A minibinder against the cell wall hydrolase of Arboricoccus pini

The target was the cell wall hydrolase of Arboricoccus pini, with the sequence: MFRHASRRLASHDLRSGLRNPLRFRRSFPTALTTIFVLILTAIGPARAADDQGQDRTVDLLARTIFHEASGEGRLGMIAVGWVVLNRTRDPSFPRSVADVVQERHGRACQWSWACATQREPHGTSWQRAQTIAAMMLKDPPPDPTNGAVWLQHAQASEPRWGFTVYKTARIGNHAFYGRNPVGDLDVATR

The starting minibinder had the sequence: MKYFVIDKKVDGKYVPAVFDEDGKIVFSQYPVDSPDGEVLAETDDGYEAYLIAHKIRVERAKQ

Predicted structure:
């Protein structure tokens, strides 16, 4: 197996590296060697934890965008991402992206992909979803949904959610809904 | 692909919407049935087309 050979080459190099640290510990600047090792260990866990949390949040948002909008253009993907972000700012929803995309009511996931067994995303649409998710978490573009916190496929029947919602945009194959009308011409469902 | 900002007449007022070159809806805040109307702008980027439409709507809504 080629992986086995590659690991043995890395082990060989690591053995050489171990000899180098031991020789370095034998050198006169022993305190510098100890500080060098302590600095590396002290920095690593904190940075890894911060990066891991950010990477997980980007990944969860990217998966949501991908599963909801993989057949849409860039605007449709940004629109789905904005529904998640708008929910984090709405008191009726969880306050973080991770909690929004993983939200459940009983056994029902609010995002169907989160409860389903899914193949790992791949391909150009997945790469685009990852890029969009990362951008939106750092510096989101203007919201094309006008504050929407709900969406459905545009061909679906008008929503029967038991409370008043307003259609705020049609973007690609999705209709987006919010708590407030867009303007005087808004004929959204009541 | 090309995108068009189209000035749609809805209830006696003009509101911009975005369609692609195949006549499919890219963005609309109101019910629209067709890409017919005055072309206000054309772009190669659907999000740029949305931003143009948004800017026009905001400018018209001032007051």
């Amino acid at each position: 197996m080629f992986r086995h050979a590659s690991r043995r080459l890395a082990s060989h190099d690591l053995r050489s590296g171990l000899r180098n640290p031991l020789r370095f510990r034998r050198s006169f600047p022993t305190a510098l060697t100890t500080i060098f090792v302590l600095i590396l260990t002290a920095i690593g866990p904190a940075r890894a934890a911060d990066d891991q949390g950010q990477d997980r949040t980007v990944d969860l948002l990217a998966r949501t965008i991908f599963h909801e909008a993989s057949g849409e253009g860039r605007l449709g993907m940004i629109a789905v991402g904005w529904v998640v972000l708008n929910r984090t700012r709405d008191p009726s929803f969880p306050r973080s992206v991770a909690d929004v995309v993983q939200e459940r009511h009983g056994r029902a996931c609010q995002w169907s992909w989160a409860c389903a067994t899914q193949r790992e995303p791949h391909g150009t649409s997945w790469q685009r979803a990852q890029t969009i998710a990362a951008m939106m978490l750092k510096d989101p573009p203007p919201d094309p949904t006008n504050g929407a916190v709900w969406l459905q496929h545009a061909q679906a029947s008008e929503p029967r959610w038991g409370f008043t919602v307003y259609k705020t945009a049609r973007i690609g194959n999705h209709a987006f809904y919010g708590r407030n009308p867009v303007g005087d011409l808004d004929v959204a469902t009541r | 692909m090309k995108y068009f900002v189209i000035d749609k007449k809805v209830d006696g007022k003009y509101v911009p919407a975005v369609f692609d070159e195949d006549g499919k809806i890219v963005f609309s805040q109101y019910p629209v049935d067709s890409p017919d109307g005055e072309v206000l702008a054309e772009t190669d980027d659907g999000y740029e087309a949305y931003l143009i439409a948004h800017k026009i709507r905001v400018e018209r809504a001032k007051q």

All structures and binding effects here were computed rather than measured, and they may be mistaken.

The first step put tryptophan in place of Phe27, on the binder's third strand. Predicted binding by this variant far surpassed that of the starting design. Phenylalanine had rested against the target's Ile171. Tryptophan kept that contact and added a hydrogen bond to the target backbone at Pro144, probably through the ring NH that phenylalanine lacks. Elsewhere, the binder's Gln29 formed a hydrogen bond to the backbone of the target's Val182, and its Arg57 met the target's Val187. The variant became the parent sequence, on which further swaps were made.

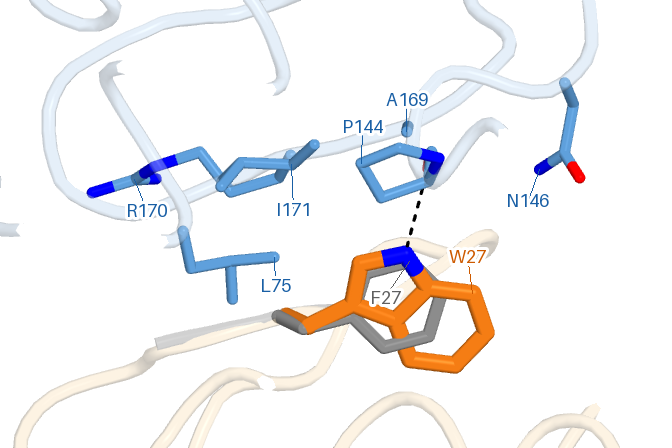
Tryptophan (orange) in place of the binder's Phe27 (gray), with target residues in blue, including Pro144 and Ile171. Only one of the repeated predictions is pictured each time, with dashes for its possible hydrogen bonds; the description keeps to bonds found in a majority of the models.

With glutamine in place of Leu51, in the binder's helix, the modelled hold on the target loosened greatly. Leucine had lain against the target's Pro142, whereas glutamine found no lasting partner and the binder shifted. A proline ring offers a hydrocarbon surface, which presumably suited leucine better than a polar amide. Leu51 was kept.

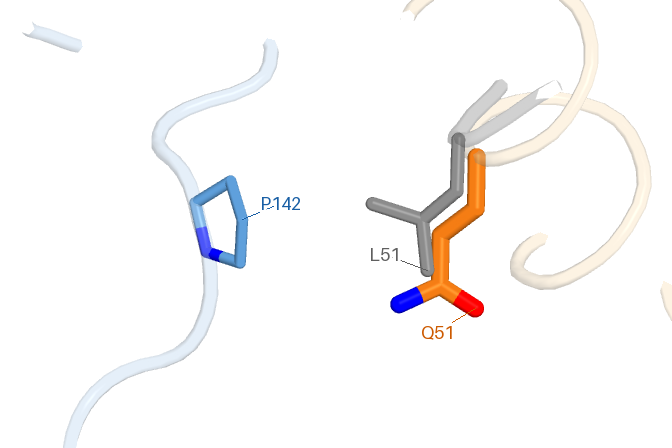
Glutamine in place of the binder's Leu51, with the target's Pro142.

Lysine in place of the neighbouring Tyr50 appeared highly detrimental to predicted binding. Tyrosine had touched the target's Leu75 and Pro144 and made a hydrogen bond to its backbone at Asp143. The lysine variant could not be placed on the target with any certainty, so its contacts were unknown. A flexible, charged chain was probably a poor substitute for a flat ring on this nonpolar patch, and the swap was dropped.

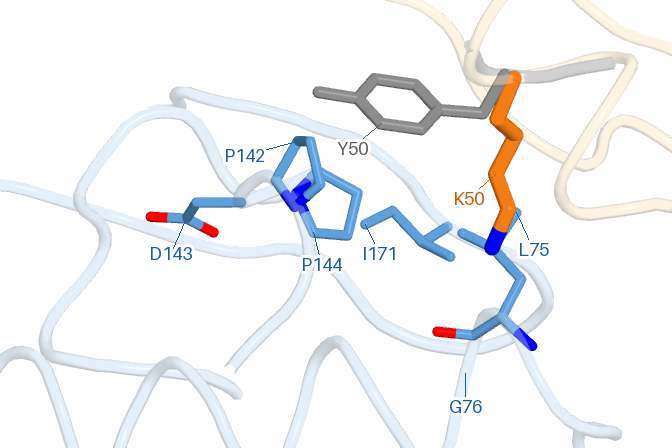
Lysine in place of the binder's Tyr50, laid onto the parent's pose, with the target's Leu75, Asp143 and Pro144.

When phenylalanine went in place of Ile25, in the loop before the binder's third strand, the parent sequence remained by far the better predicted binder. Isoleucine had leaned on the target's Arg170, and the ring reached Ile171 and Gly172 as well. However, the binder moved and its Gln29 lost the hydrogen bond to the target's Val182. The added bulk may have disturbed the fit beside the paired strands.

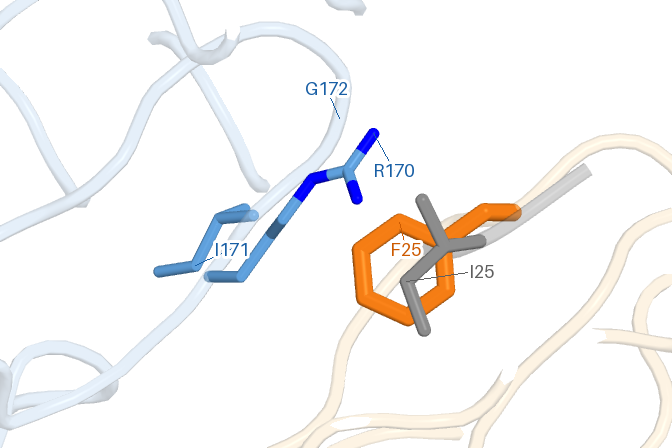
Phenylalanine in place of the binder's Ile25, with the target's Arg170, Ile171 and Gly172.

For tyrosine in place of the binder's Trp27, the prediction was a large loss of affinity. Tyrosine touched the target's Pro144 and Ile171 but did not reproduce the hydrogen bond, perhaps because its hydroxyl sits in a different place from the tryptophan NH. The pose changed, and the binder's Gln29 and Tyr47 lost their hydrogen bonds to the target backbone at Val182 and Pro142, respectively. Trp27 stayed.

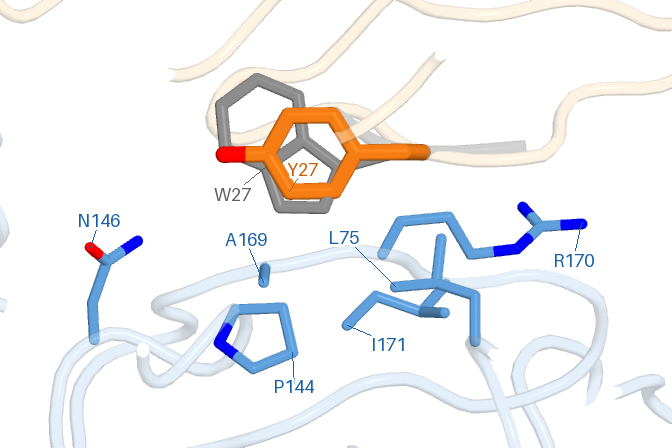
Tyrosine in place of the binder's Trp27, with the target's Pro144 and Ile171.

The next step put tryptophan in place of Val58, late in the binder's helix. Computed binding trailed that of the parent sequence. Valine had touched the target's Ala188, but the much larger tryptophan settled against no target residue. The binder shifted, losing the hydrogen bond from its Gln29 and the contact made by its Arg57. Extra size had brought no extra interface, and valine was retained.

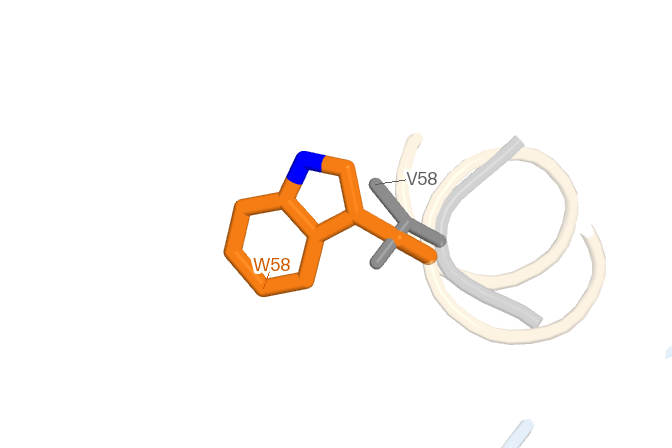
Tryptophan in place of the binder's Val58, with the old binder laid onto the new pose and no target residue near enough to draw.

With isoleucine in place of Arg57, in the same helix, the predicted hold tightened. Arginine had lain against the target's Val187, while isoleucine had no consistent contact with the target. The binder repositioned, and its Gln29 exchanged the hydrogen bond to the target's Val182 for one to Asn146. The contacts did not clearly explain the gain, which may have been indirect. This variant became the parent sequence.

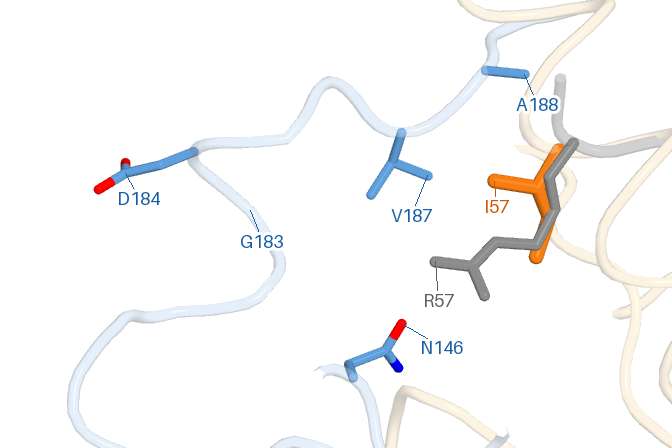
Isoleucine in place of the binder's Arg57, with the target's Asn146 and Val187.

Phenylalanine in place of the binder's Tyr50 appeared inconsequential for computed binding. The hydrogen bond to the target's Asp143 disappeared, but the ring lay against Leu75, Pro142, Asp143 and Pro144. A salt bridge also formed between the binder's Lys13 and the target's Asp184. Set beside the lysine result, this suggested that the ring mattered more than the hydroxyl. The parent kept tyrosine.

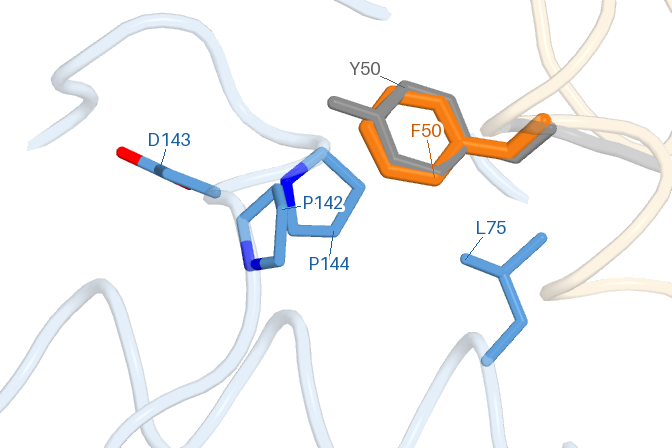
Phenylalanine in place of the binder's Tyr50, with the target's Leu75, Pro142, Asp143 and Pro144.

When serine went in place of Gln63, at the binder's C terminus, the parent sequence was roughly matched as a predicted binder. Neither side chain engaged the target in a sustained way, so there was apparently little to gain or lose. The swap was not adopted.

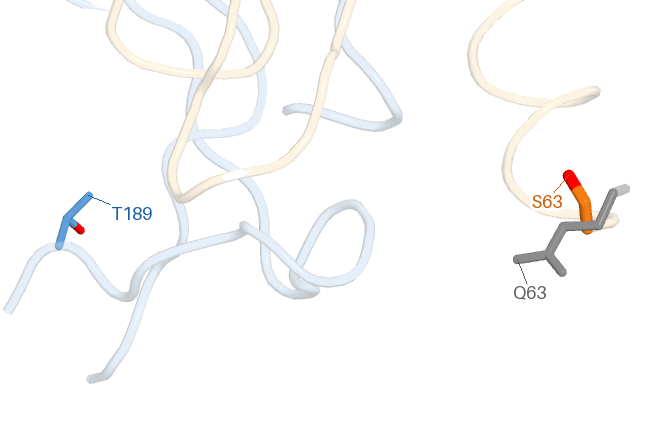
Serine in place of the binder's Gln63, with the target's Thr189.

For phenylalanine in place of the binder's Trp27, a return to the starting residue, the calculations gave a large loss of affinity. Contact with the target's Ile171 survived, but the hydrogen bond to Pro144 did not. The binder's His54 reached the target's Pro142, yet its Tyr47 lost a hydrogen bond to that proline's backbone and parted from Pro141 and Pro144. Tryptophan thus seemed to support neighbouring contacts as well as its own, and it was kept.

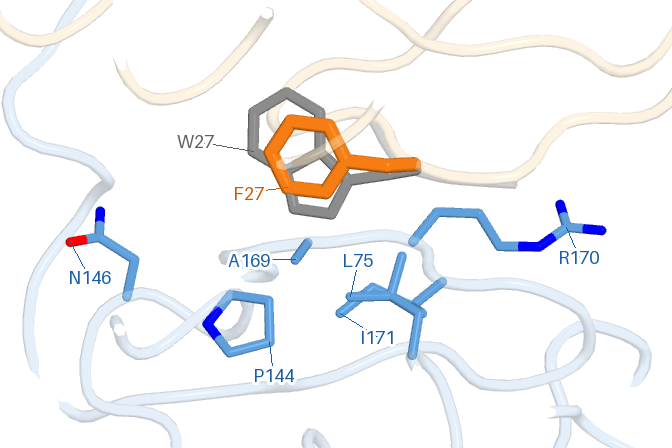
Phenylalanine in place of the binder's Trp27, with the target's Pro144 and Ile171.

Phenylalanine in place of the binder's Ile25 was then tried in the parent carrying Ile57. Modelled binding fell short of the parent's, though less severely than before. The ring touched the target's Ile171 as well as Arg170, and the binder's Trp27 reached the target's Leu75, but its Gln29 came away from Val182. In both backgrounds, wider contact at position 25 came with a loss at Gln29, so isoleucine remained.

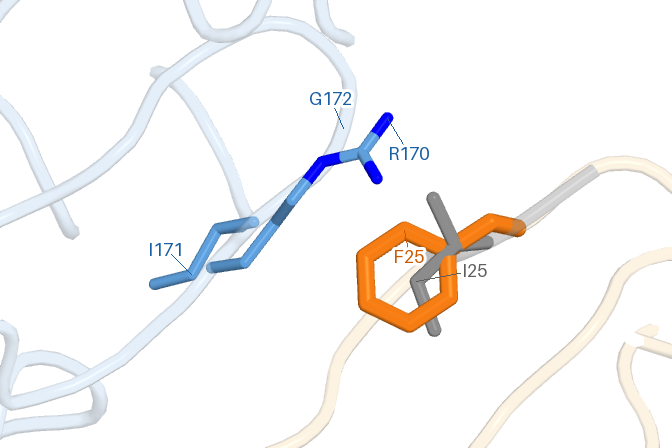
Phenylalanine in place of the binder's Ile25, with the target's Arg170 and Ile171.

With glycine in place of Ser28, on the binder's third strand, the computed hold loosened. Both residues made the same backbone-to-backbone hydrogen bond with the target's Arg170, so the contacts gave no explanation. Glycine is unusually flexible and generally a poor strand former, and it may have left the pairing less stable. Serine was retained.

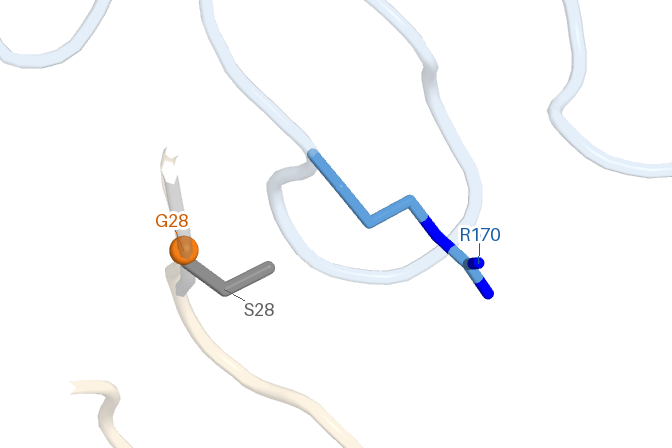
Glycine in place of the binder's Ser28, with the target's Arg170.

Tryptophan in place of the binder's Tyr50 appeared to make little difference to predicted binding. Like phenylalanine, it covered the target's Leu75, Pro142, Asp143 and Pro144 without tyrosine's hydrogen bond. The binder's Gln29 also lost its hydrogen bond to the target's Asn146. This patch seemed to accept aromatic rings of different sizes, and the parent was left unchanged.

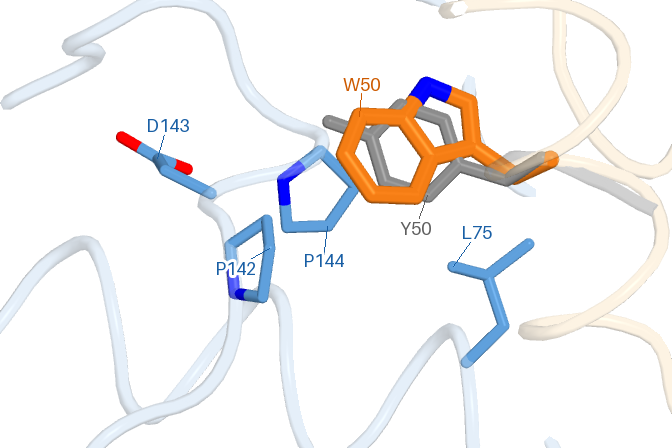
Tryptophan in place of the binder's Tyr50, with the target's Leu75, Pro142, Asp143 and Pro144.

When valine went in place of Ile56, in the binder's helix, the variant about equalled the parent sequence as a modelled binder. Neither residue kept up a contact with the target. The binder shifted and its Gln29 left the target's Val182, at no evident cost. The swap was not carried forward.

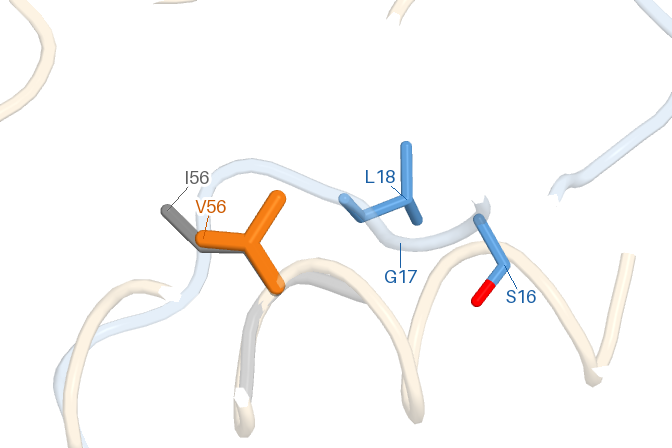
Valine in place of the binder's Ile56, with the old binder laid onto the new pose and the target's Ser16, Gly17 and Leu18.

For leucine in place of Tyr47, early in the binder's helix, the predicted outcome was a gain of affinity. Tyrosine had touched the target's Leu75, Ile78, Pro141 and Pro144, with a hydrogen bond to the backbone of Pro142. Leucine met only the target's Arg74 and Ile78. As the binder shifted, however, its Trp27 settled against Pro144, and its Tyr50 took up both contact and a backbone hydrogen bond with Pro142. The smaller side chain may have let these rings seat better. The swap was kept.

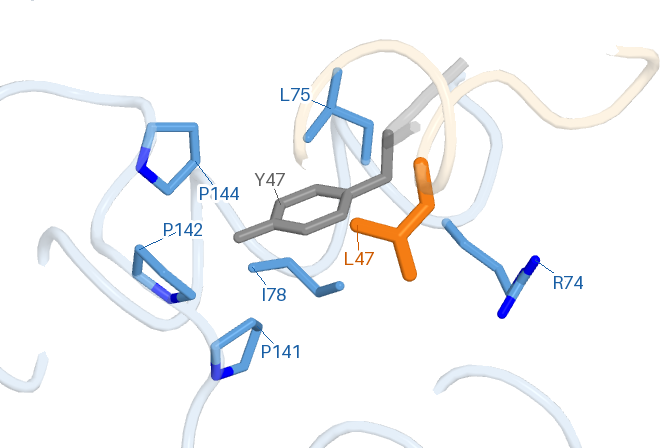
Leucine in place of the binder's Tyr47, with the target's Arg74, Leu75, Ile78, Pro141, Pro142 and Pro144.

This variant, carrying Trp27, Leu47 and Ile57, was the best design overall. It had a confidently modelled interface and was predicted to bind far better than the starting design. Its sequence was: MKYFVIDKKVDGKYVPAVFDEDGKIVWSQYPVDSPDGEVLAETDDGLEAYLIAHKIIVERAKQ

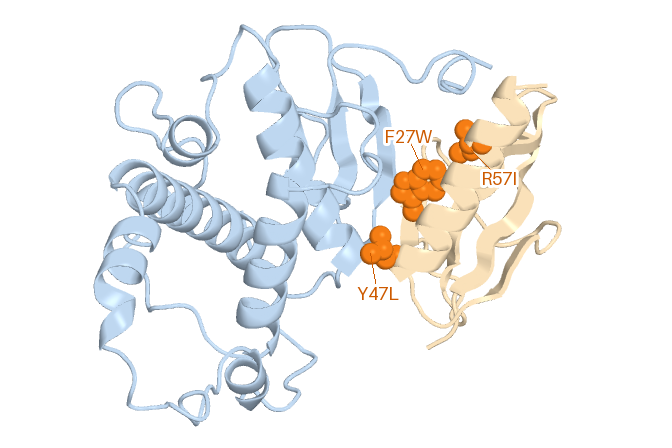
The whole final complex, with the target in pale blue, the binder in pale orange and the side chains that differ from the start as orange spheres.

The predictions favored a binder that paired a strand with the target's, through backbone hydrogen bonds from Val26 and Ser28 to the target's Gly172 and Arg170, and laid a helix over the target's Leu75, Ile78 and proline-rich loop. The clearest preference was for tryptophan at binder position 27, where it could touch the target's Leu75, Pro144 and Ile171 while donating a hydrogen bond to the backbone of Pro144. The helix did best with an aromatic ring at 50, leucine at 51 against the target's Pro142, and leucine rather than tyrosine at 47. Isoleucine was preferred to arginine at 57, for unclear reasons. Salt bridges from the binder's Lys13 and Asp45 to the target's Asp184 and Arg74 were present but never tested by a swap.

The same predictions disfavored smaller rings at binder position 27, lysine at 50 and glutamine at 51, along with bulky aromatics at 25 or 58 and glycine at 28. Throughout, the reach of a single side chain was a poorer guide than how well the interface as a whole fitted around it.